# Redesigning a helical binder for a WD40 face rich in aromatic residues

The target is a WD40 repeat protein from Bacillales, and the site poses a mixed chemical problem. Tyrosines and tryptophans offer broad surfaces to pack on, but their polar groups, and the charged residues scattered among them, also need suitable partners. A binder has to cover the rings without burying unmatched charge.

Every structure and every outcome here is computed, with binding judged by a model's interface score, and nothing has been measured.

Target sequence: MFQMNLIKKLKTSYRIRMSSDNRYLCHNMGSKTIVFDLKSWDKIAELDKPKHPSDMRFSKNNEYLLIKNTVGTICVYDTVDFSLVKTFQSNKAYKLIEGDVNFTQDNLILDILHTSYGRQIALIDIHTKEHEILTDFEDSLLLTGCPTLIYYNQFIQTENSHLFTLSYVDETDYRLHKIVKVKEPINKDSIEVLSNSEIWYWDSVVFDSIHQVFILVQANEITLVDSEFKKVLKKNDIVTNDYPDETGYFRHIHLSNDSNFIVVTYSSKLFILRYKDLTTILVENIPYACFAEFSNDNRYLLIGTWNNGYVLENNLK

Starting design, a 64-residue minibinder: MDYKKIIKEFKKMDIEEQEEFIEYMTKELAKMLDNSDYSDEELAEFQDLVQYLKYLHKQKIMKR

Predicted structure:
Amino acid sequence: MFQMNLIKKLKTSYRIRMSSDNRYLCHNMGSKTIVFDLKSWDKIAELDKPKHPSDMRFSKNNEYLLIKNTVGTICVYDTVDFSLVKTFQSNKAYKLIEGDVNFTQDNLILDILHTSYGRQIALIDIHTKEHEILTDFEDSLLLTGCPTLIYYNQFIQTENSHLFTLSYVDETDYRLHKIVKVKEPINKDSIEVLSNSEIWYWDSVVFDSIHQVFILVQANEITLVDSEFKKVLKKNDIVTNDYPDETGYFRHIHLSNDSNFIVVTYSSKLFILRYKDLTTILVENIPYACFAEFSNDNRYLLIGTWNNGYVLENNLK
Amino acid sequence: MDYKKIIKEFKKMDIEEQEEFIEYMTKELAKMLDNSDYSDEELAEFQDLVQYLKYLHKQKIMKR
């Protein structure tokens, strides 16, 4: 039983997304993606491509729904009738890889592609399927981590940019993280890389665009860093007890749109912090947790697990 | 399946062995998701195991 009111219980929900116009809610199951109309709570679509979906994105104008799977395959549906518009698969020019993906303001796909020069930031046109590599050949070495292990945190869309973490291994075998910022309108000069010699690792990061602060999590510690990614502003412990026996391992962090609350998800527990002072105000036990996020309008807390999804009423003050 | 034994043996592997094992486990998960023989709980446990191994692997790579 949740401390917040349960509005809707979903089946398996690896990921849950709402459209920014609050019309649609979708969630990934093991073999398919389900779409609900938020006014009626009726299921209005059941999308079986691609198989093994792992993430979804609505385009900024909510015209399209992108679904990406565990091997990087992308299917784009329109939101008028949820018909399939295009499928993108690995080809001679590049391989698609699992990981976050986003739409640009112009309805292009922003993704990391694996080319003959390594992993590169790219745009893909959803209608023509043409792609544009945004990183120079030499930059691909700086953007790649271990050849068989690269990940990035979720893309965070601000009004005019996308942020993510890129992990890589340099020539001295050091494992480094960098913040990659891609500014709209997107071109080869739009990419900014931020790093800090004393902050070289984190599990996840989000950005507070109201106060212009990076929020990093490493295991049970939260760190606030200035907008240039240079100065630590504050540190605090989220969990002061032993890991992983009671809390589990880190899964996800999210900041509410009004910058009032942070939700941090571990595989067995969820913590809600008041952002102002980083104090914990709610703790929930949640088995097999994948993520928790506040909805764009702050009305809901969305919780996904390997077993179920939950839409809770957000009554935090 | 004894997930505690799997985790213990995984921690002994080097970075390259761990990567190969994660690839193997990910392929096994895909097979399990495509079969109707597994309960929701069995799938959830295995998915969480695979995700935890990925977390451990990441931690080993970042350790100096």
């Amino acid at each position: 039983m949740f401390q917040m009111n349960l509005i809707k219980k979903l089946k398996t929900s690896y990921r849950i997304r709402m459209s920014s116009d609050n019309r649609y809610l979708c969630h990934n199951m093991g073999s398919k993606t389900i779409v609900f109309d938020l006014k009626s709570w009726d299921k209005i679509a059941e999308l079986d491509k691609p198989k093994h979906p792992s993430d979804m994105r609505f385009s900024k104008n909510n015209e399209y729904l992108l679904i990406k799977n565990t091997v990087g395959t992308i299917c784009v549906y329109d939101t008028v009738d949820f018909s399939l518009v295009k499928t993108f698969q690995s080809n001679k020019a590049y391989k698609l890889i699992e990981g976050d993906v986003n739409f640009t303001q112009d309805n292009l796909i922003l993704d990391i592609l694996h080319t003959s020069y390594g992993r590169q930031i790219a745009l893909i046109d959803i209608h023509t399927k043409e792609h544009e590599i945004l990183t120079d050949f030499e930059d691909s070495l700086l953007l790649t981590g271990c050849p068989t292990l690269i990940y990035y945190n979720q893309f965070i869309q601000t009004e005019n940019s996308h942020l993510f973490t890129l992990s890589y291994v340099d020539e001295t075998d050091y494992r480094l993280h960098k913040i990659v910022k891609v500014k709209e309108p997107i071109n080869k000069d739009s990419i900014e890389v931020l790093s800090n010699s004393e902050i070289w690792y984190w599990d996840s990061v989000v950005f507070d665009s109201i106060h212009q602060v990076f929020i990093l999590v490493q295991a049970n510690e939260i760190t606030l860093v200035d907008s240039e990614f240079k100065k630590v502003l504050k540190k605090n412990d989220i969990v002061t007890n032993d890991y992983p026996d009671e809390t589990g391992y880190f899964r996800h962090i999210h900041l509410s749109n009004d910058s009032n609350f942070i939700v941090v998800t571990y595989s067995s527990k969820l913590f809600i912090l008041r952002y102002k002072d980083l104090t914990t105000i709610l703790v929930e036990n949640i088995p097999y947790a994948c993520f928790a996020e506040f909805s764009n309008d702050n009305r809901y807390l969305l919780i996904g697990t390997w077993n179920n999804g939950y839409v809770l009423e957000n009554n935090l003050k | 399946m004894d997930y505690k034994k799997i985790i213990k043996e995984f921690k002994k592997m080097d970075i390259e062995e761990q990567e190969e094992f994660i690839e193997y486990m990910t392929k096994e998960l895909a097979k399990m998701l495509d079969n109707s023989d597994y309960s929701d709980e069995e799938l959830a446990e295995f998915q969480d195991l695979v995700q935890y191994l990925k977390y451990l692997h990441k931690q080993k790579i970042m350790k100096r």

The binder makes most of its contacts through helix 3, which runs over the target's Tyr14, Tyr249, Tyr288 and Trp306 and on toward Arg175, His177 and Tyr201. Helix 2 adds a smaller contact at Lys51 and His52. Each variant below is built on the best design so far and compared with it.

## Glutamate 41 to arginine, glutamine 47 to lysine

Both positions are on helix 3. Glu41 hydrogen-bonds to the target's Tyr288 and Asn307 and packs against Tyr288. Gln47 hydrogen-bonds to Tyr14 and lies against Tyr14 and Trp306.

The variant scores far below the starting design, which stays the best. The model cannot place the complex with confidence, so there are no new contacts to read. One likely factor is the charge that Lys47 brings to an aromatic patch, though the pair does not separate the two edits.

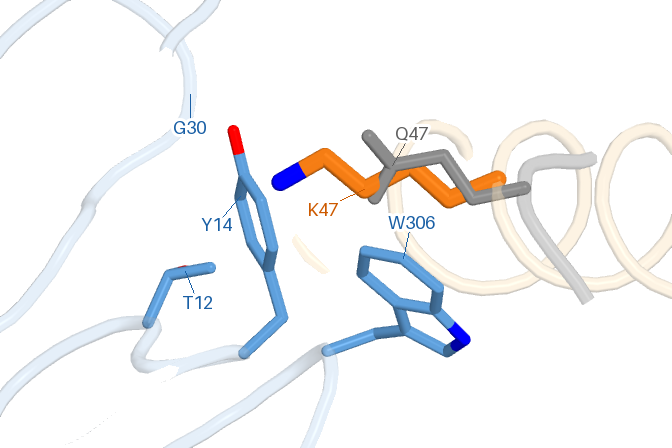
Glutamine 47 to lysine, near the target's Thr12, Tyr14, Gly30 and Trp306; the old side chain is gray, the new one orange and the target's residues blue. Dashes in these pictures mark polar contacts in a single prediction; the text follows the consensus of the predictions, so the two can differ.

## Lysine 58 to tryptophan, methionine 62 to alanine

These residues sit near the end of helix 3. Lys58 packs on the target's Tyr151 and Tyr201, while Met62 covers Arg175, His177 and Tyr201.

The score hardly moves, and the edits are not carried forward. Trp58 now packs on His177, Ala62 makes only slight contact with Met62's old neighbors, and the binder's Ile61 no longer packs on Arg175. The large aromatic side chain may make up for what the small alanine gives away.

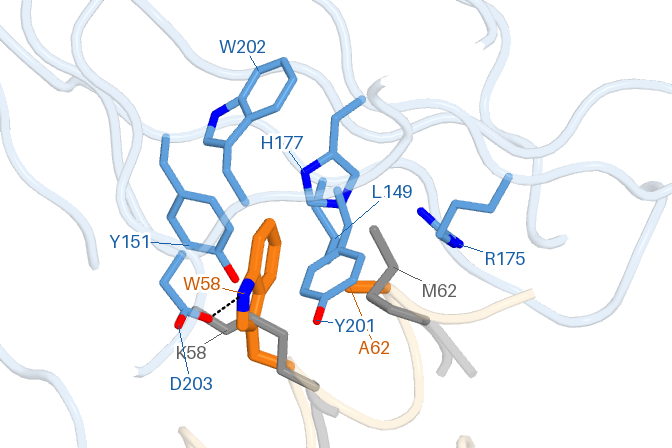
Lysine 58 to tryptophan and methionine 62 to alanine, with the target's Leu149, Tyr151, Arg175, His177, Tyr201, Trp202 and Asp203.

## Glutamine 47 to aspartate, lysine 58 to tyrosine

Gln47 is again the residue that bonds to the target's Tyr14 and packs on Tyr14 and Trp306. Lys58 again rests on Tyr151 and Tyr201.

This pair ranks far worse, so the starting design remains the reference. No reliable pose emerges. Asp47 puts a charge against the same two aromatic residues, which may be costly, but the contribution of Tyr58 cannot be separated from it.

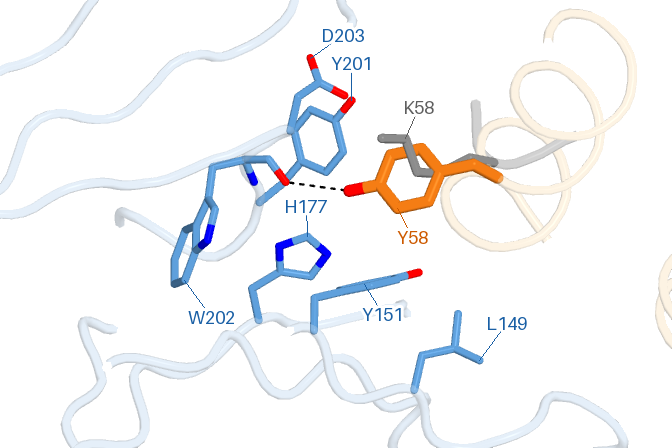
Lysine 58 to tyrosine, with the target's Leu149, Tyr151, His177, Tyr201, Trp202 and Asp203.

## Aspartate 48 to tryptophan, methionine 62 to leucine

Asp48, in the middle of helix 3, hydrogen-bonds to the target's Tyr249 through both its backbone and its side chain, and packs on Tyr288 and Trp306. Met62 covers Arg175, His177 and Tyr201.

By the score the variant is greatly inferior, and neither edit is kept. Trp48 keeps the backbone bond and packs on Tyr249 and Tyr288, but loses the side-chain bond and the contact with Trp306. Leu62 still reaches Arg175 and His177, and the binder's Gln51 gains a hydrogen bond to Arg251. Losing the acid at 48 is a plausible cause, as tryptophan cannot replace its charge.

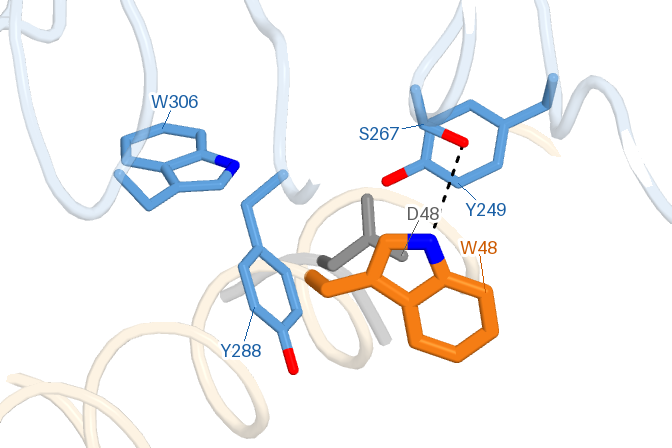
Aspartate 48 to tryptophan, with the target's Tyr249, Ser267, Tyr288 and Trp306.

## Alanine 44 to glutamate, tyrosine 55 to lysine

Ala44 is a small helix 3 residue that packs on the target's Tyr288 and Trp306. Tyr55, further along the helix, packs on Tyr249.

Predicted affinity falls sharply, and the best design so far is unchanged. The model gives no trustworthy arrangement of the two chains. Glu44 adds negative charge to a stretch of helix that already holds Glu41, Glu45 and Asp48, while Lys55 gives up an aromatic ring; either could contribute.

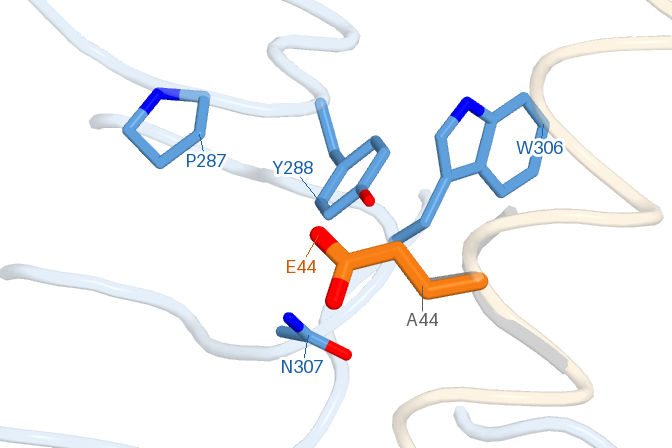
Alanine 44 to glutamate, laid onto the earlier design's pose, with the target's Pro287, Tyr288, Trp306 and Asn307.

## Alanine 44 to leucine, aspartate 48 to asparagine

Ala44 packs on the target's Tyr288 and Trp306. Asp48 holds Tyr249 by its backbone and side chain and touches Tyr288 and Trp306.

The result is a much poorer predicted binder, and both edits are dropped. Leu44 packs on Trp306 and Asn307, whereas Asn48 keeps only Tyr288. Binder Glu41 loses Tyr288 and Met62 loses Arg175, despite a new salt bridge from Glu19 to the target's Arg119. Asparagine is close to aspartate in size but uncharged, which suggests that the charge at 48 matters, though Leu44 may share the blame.

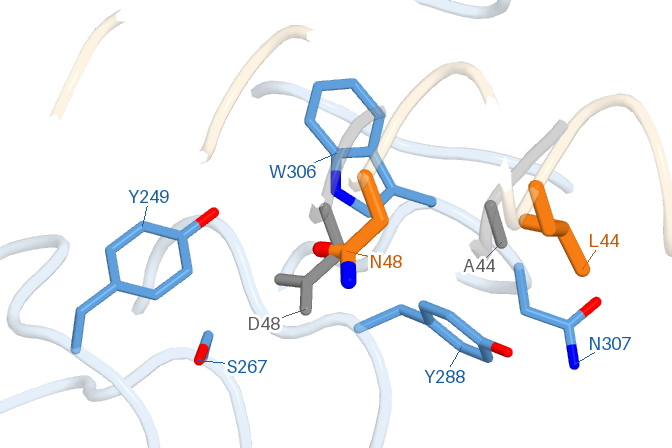
Alanine 44 to leucine and aspartate 48 to asparagine, with the target's Tyr249, Ser267, Tyr288, Trp306 and Asn307.

## Aspartate 40 to tyrosine, glutamine 59 to aspartate

Asp40, at the start of helix 3, only grazes the target's Asn307. Gln59, near the other end, hydrogen-bonds to Tyr201 and Asp203.

The variant ranks far worse and is set aside. Its pose is too uncertain to show what replaces the old contacts. Asp59 would place a negative charge near the target's own Asp203, a likely source of repulsion, but Tyr40 is untested alone.

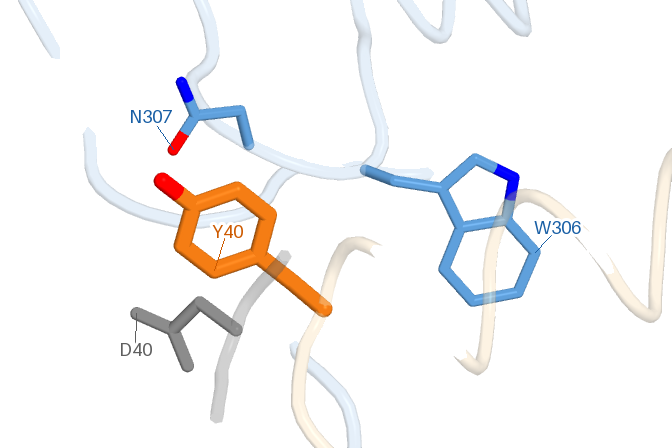
Aspartate 40 to tyrosine, with the target's Trp306 and Asn307.

## Glutamate 45 to alanine, aspartate 48 to leucine

Glu45 packs on the target's Tyr288 from helix 3. Asp48 makes its two kinds of hydrogen bond to Tyr249 and packs on Tyr288 and Trp306.

Again the score lands far below that of the starting design, which still leads. Ala45 scarcely meets Tyr288. Leu48 packs on Tyr249 and Tyr288 but forms no hydrogen bond, and the binder's Gln51 lets go of Tyr249. A greasy side chain at 48 cannot replace the acid's polar contact, which probably counts here, alongside any cost of shortening 45.

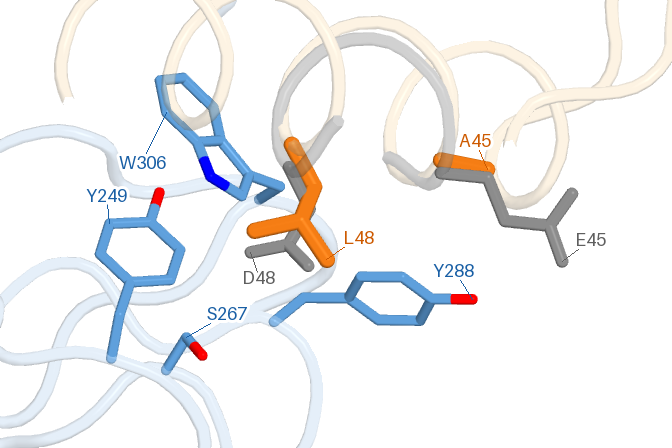
Glutamate 45 to alanine and aspartate 48 to leucine, with the target's Tyr249, Ser267, Tyr288 and Trp306.

## Leucine 33 to proline, tyrosine 55 to tryptophan

Leu33 lies on helix 2 and packs on the target's His52. Tyr55, on helix 3, packs on Tyr249.

Predicted binding is far weaker, so neither edit advances. The whole pose shifts. Pro33 has no lasting contact, while Trp55 still packs on Tyr249. The binder's Asp34 loses its bond to His52, Asp48 its backbone bond to Tyr249, and Gln51 its packing there; Arg64 picks up Cys146. Proline tends to disrupt a helix, which makes it the likelier culprit, though not a proven one.

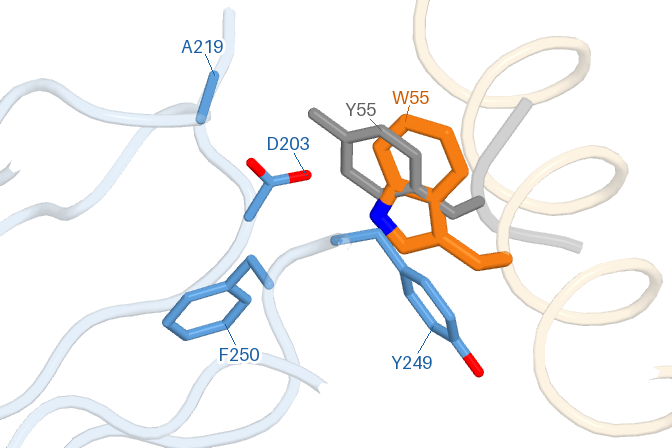
Tyrosine 55 to tryptophan, with the target's Asp203, Ala219, Tyr249 and Phe250.

## Glutamine 47 to leucine, arginine 64 to tyrosine

Gln47 bonds to the target's Tyr14 and packs on Tyr14 and Trp306. Arg64, in the loop at the binder's end, packs on Tyr174 and Trp200.

The two designs are nearly level by the score, and the original residues stay. Leu47 loses the hydrogen bond but keeps both aromatic contacts, and Tyr64 moves to Arg175. Elsewhere, Asp48 loses its side-chain bond to Tyr249 and Gln51 its packing there. An uncharged side chain that can still cover the rings seems acceptable at 47.

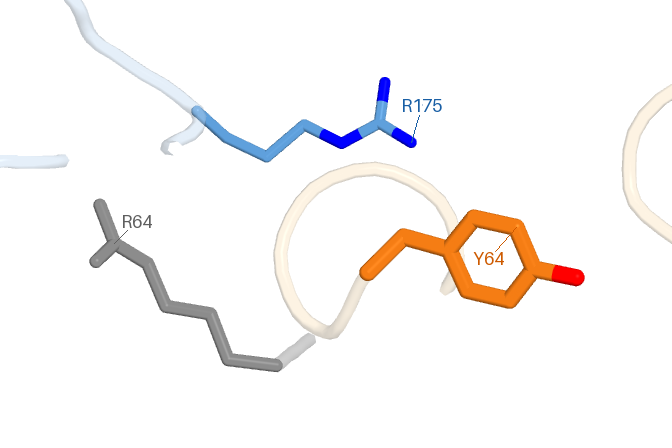
Arginine 64 to tyrosine, with the old binder laid onto the new pose and the target's Arg175 drawn.

## Glutamate 19 to aspartate, glutamate 41 to histidine

Glu19, on helix 2, makes faint contact with the target's Leu149. Glu41 hydrogen-bonds to Tyr288 and Asn307 and packs on Tyr288.

This one ranks worse, and the starting design holds its place. His41 still packs on Tyr288 but makes neither hydrogen bond, Asp19 has no steady partner, and the backbone bond from the binder's Ile61 to Arg175 disappears. The contacts do not show which loss matters most.

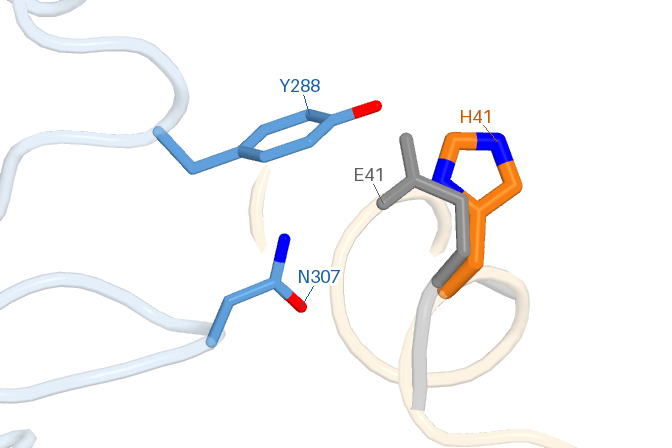
Glutamate 41 to histidine, with the target's Tyr288 and Asn307.

## Glutamate 19 to asparagine, glutamate 41 to threonine

The same positions change again: Glu19 with its faint touch on the target's Leu149, and Glu41 with its bonds to Tyr288 and Asn307.

There is no real change in score, and the edits are not adopted. Neither Asn19 nor Thr41 keeps a steady contact, and Ile61 stops packing on Arg175. In return, the binder's Glu45 hydrogen-bonds to Tyr288 and Lys58 to Asn153. These new polar contacts may offset the losses.

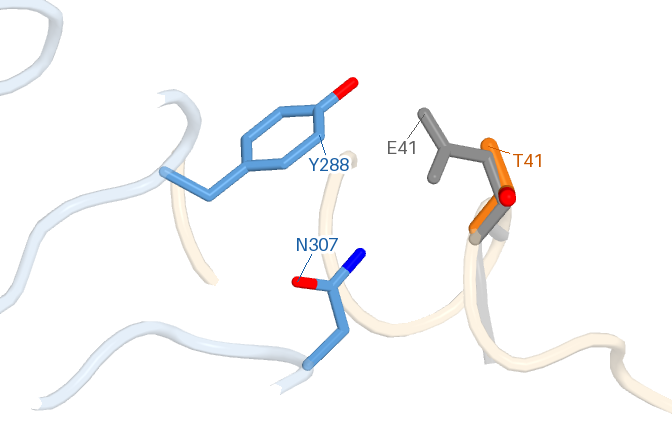
Glutamate 41 to threonine, with the target's Tyr288 and Asn307.

## Alanine 30 to asparagine, aspartate 48 to glutamate

Ala30, on helix 2, barely meets the target's His52. Asp48 hydrogen-bonds to Tyr249 and packs on Tyr288 and Trp306.

The variant scores above the starting design and becomes the best design so far, so both edits are carried forward. Asn30 hydrogen-bonds to His52 through backbone and side chain and packs on it. Glu48 bonds to Tyr249 and Trp306 while still packing on Tyr288 and Trp306, although Gln51 loses Tyr249. A polar side chain at 30 and a longer acid at 48 both plausibly help, but their shares are unknown.

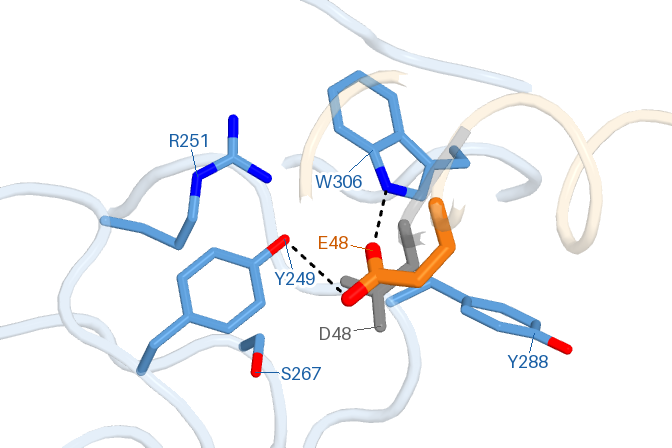
Aspartate 48 to glutamate, with the target's Tyr249, Arg251, Ser267, Tyr288 and Trp306.

## Alanine 44 to lysine, glutamine 51 to histidine

In the new best design, Ala44 packs on the target's Tyr288, Trp306 and Asn307, and Gln51 packs on Trp306.

Predicted affinity rises again, and both edits join the best design so far. Lys44 keeps all three contacts and adds a hydrogen bond to Asn307. His51 packs on Tyr14 as well as Trp306. The binder's Glu45 now bonds to and packs on Tyr288, and Glu48 packs on Tyr249, while Gln47 loses its bond to Tyr14. Lys44's positive charge may suit its acidic neighbors on the helix, but His51 could account for part of the gain.

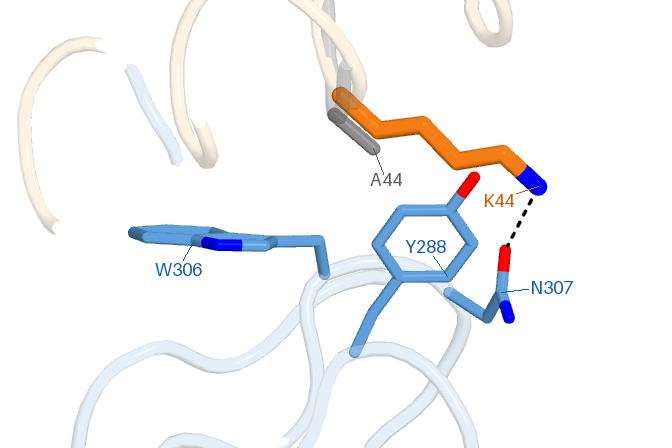
Alanine 44 to lysine, with the target's Tyr288, Trp306 and Asn307.

## Lysine 44 to alanine, glutamate 45 to lysine

Lys44 packs on the target's Tyr288, Trp306 and Asn307 and hydrogen-bonds to Asn307. Glu45 bonds to Tyr288 and packs on it.

The variant is inferior by the score, so Lys44 and Glu45 stay. Ala44 keeps the packing without the bond, and Lys45 hardly touches Tyr288. Glu41 regains Tyr288, but Glu48 loses Tyr249 and His51 loses Tyr14. Losing the polar contacts at 44 and 45 is a reasonable explanation, with the two edits unresolved.

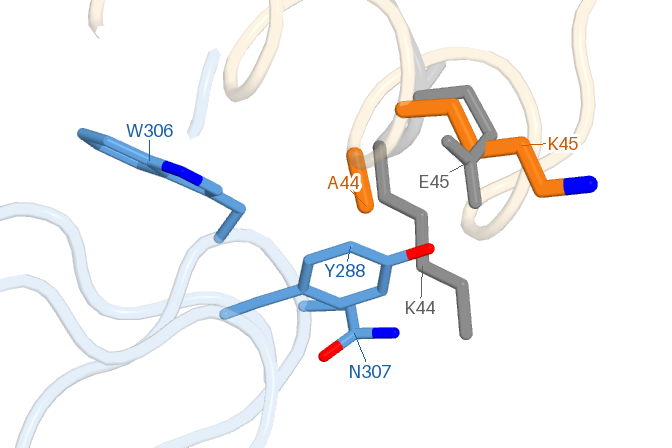
Lysine 44 to alanine and glutamate 45 to lysine, with the target's Tyr288, Trp306 and Asn307.

## The overall best design

The best design carries asparagine 30, lysine 44, glutamate 48 and histidine 51, and it ranks better than the starting design.

Final design: MDYKKIIKEFKKMDIEEQEEFIEYMTKELNKMLDNSDYSDEELKEFQELVHYLKYLHKQKIMKR

Its modelled interface is confident. Glu48 also forms a salt bridge with the target's Arg251, as do Glu19 with Arg119 and Lys54 with Glu98.

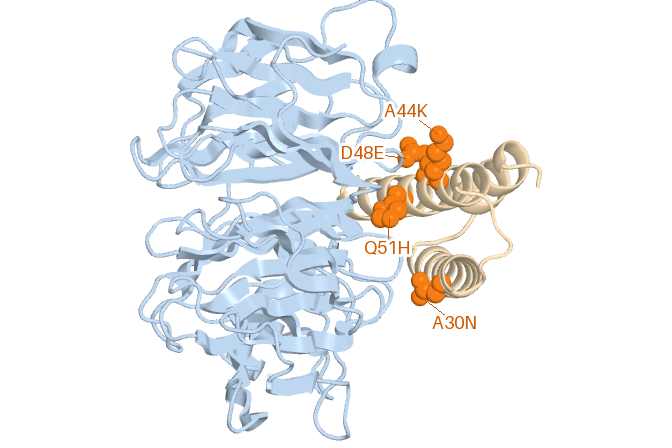
The whole final complex, with the target in pale blue, the binder in pale orange and the side chains that differ from the start as orange spheres.

## What this target wants from a binder

The predictions favor a helix 3 that matches aromatic packing with well-placed polar groups. Position 48 is the clearest case: an acid suits it, with glutamate in the better-ranked pair, while tryptophan, asparagine and leucine all appear in pairs that rank far worse. Position 44 favors lysine; glutamate and leucine occur only in poor pairs. Position 45 favors glutamate, which can engage the target's Tyr288.

At 47, an uncharged side chain that covers Tyr14 and Trp306 looks safest, since glutamine and leucine score alike while lysine and aspartate come with steep losses. Histidine at 51 fits the same aromatic patch. At 55, tyrosine remains the safe choice, as its replacements were tested only in failing pairs. Position 41 is less clear: threonine is tolerated, histidine less so, and arginine appears in a far worse pair.

On helix 2, a polar residue at 30 that can bond to His52 is favored, and proline at 33 is best avoided. Near the end of helix 3, 58 and 62 tolerate some change, but an acid at 59, close to the target's Asp203, is a risk. Because the edits came in pairs, testing them singly would be the most useful next check.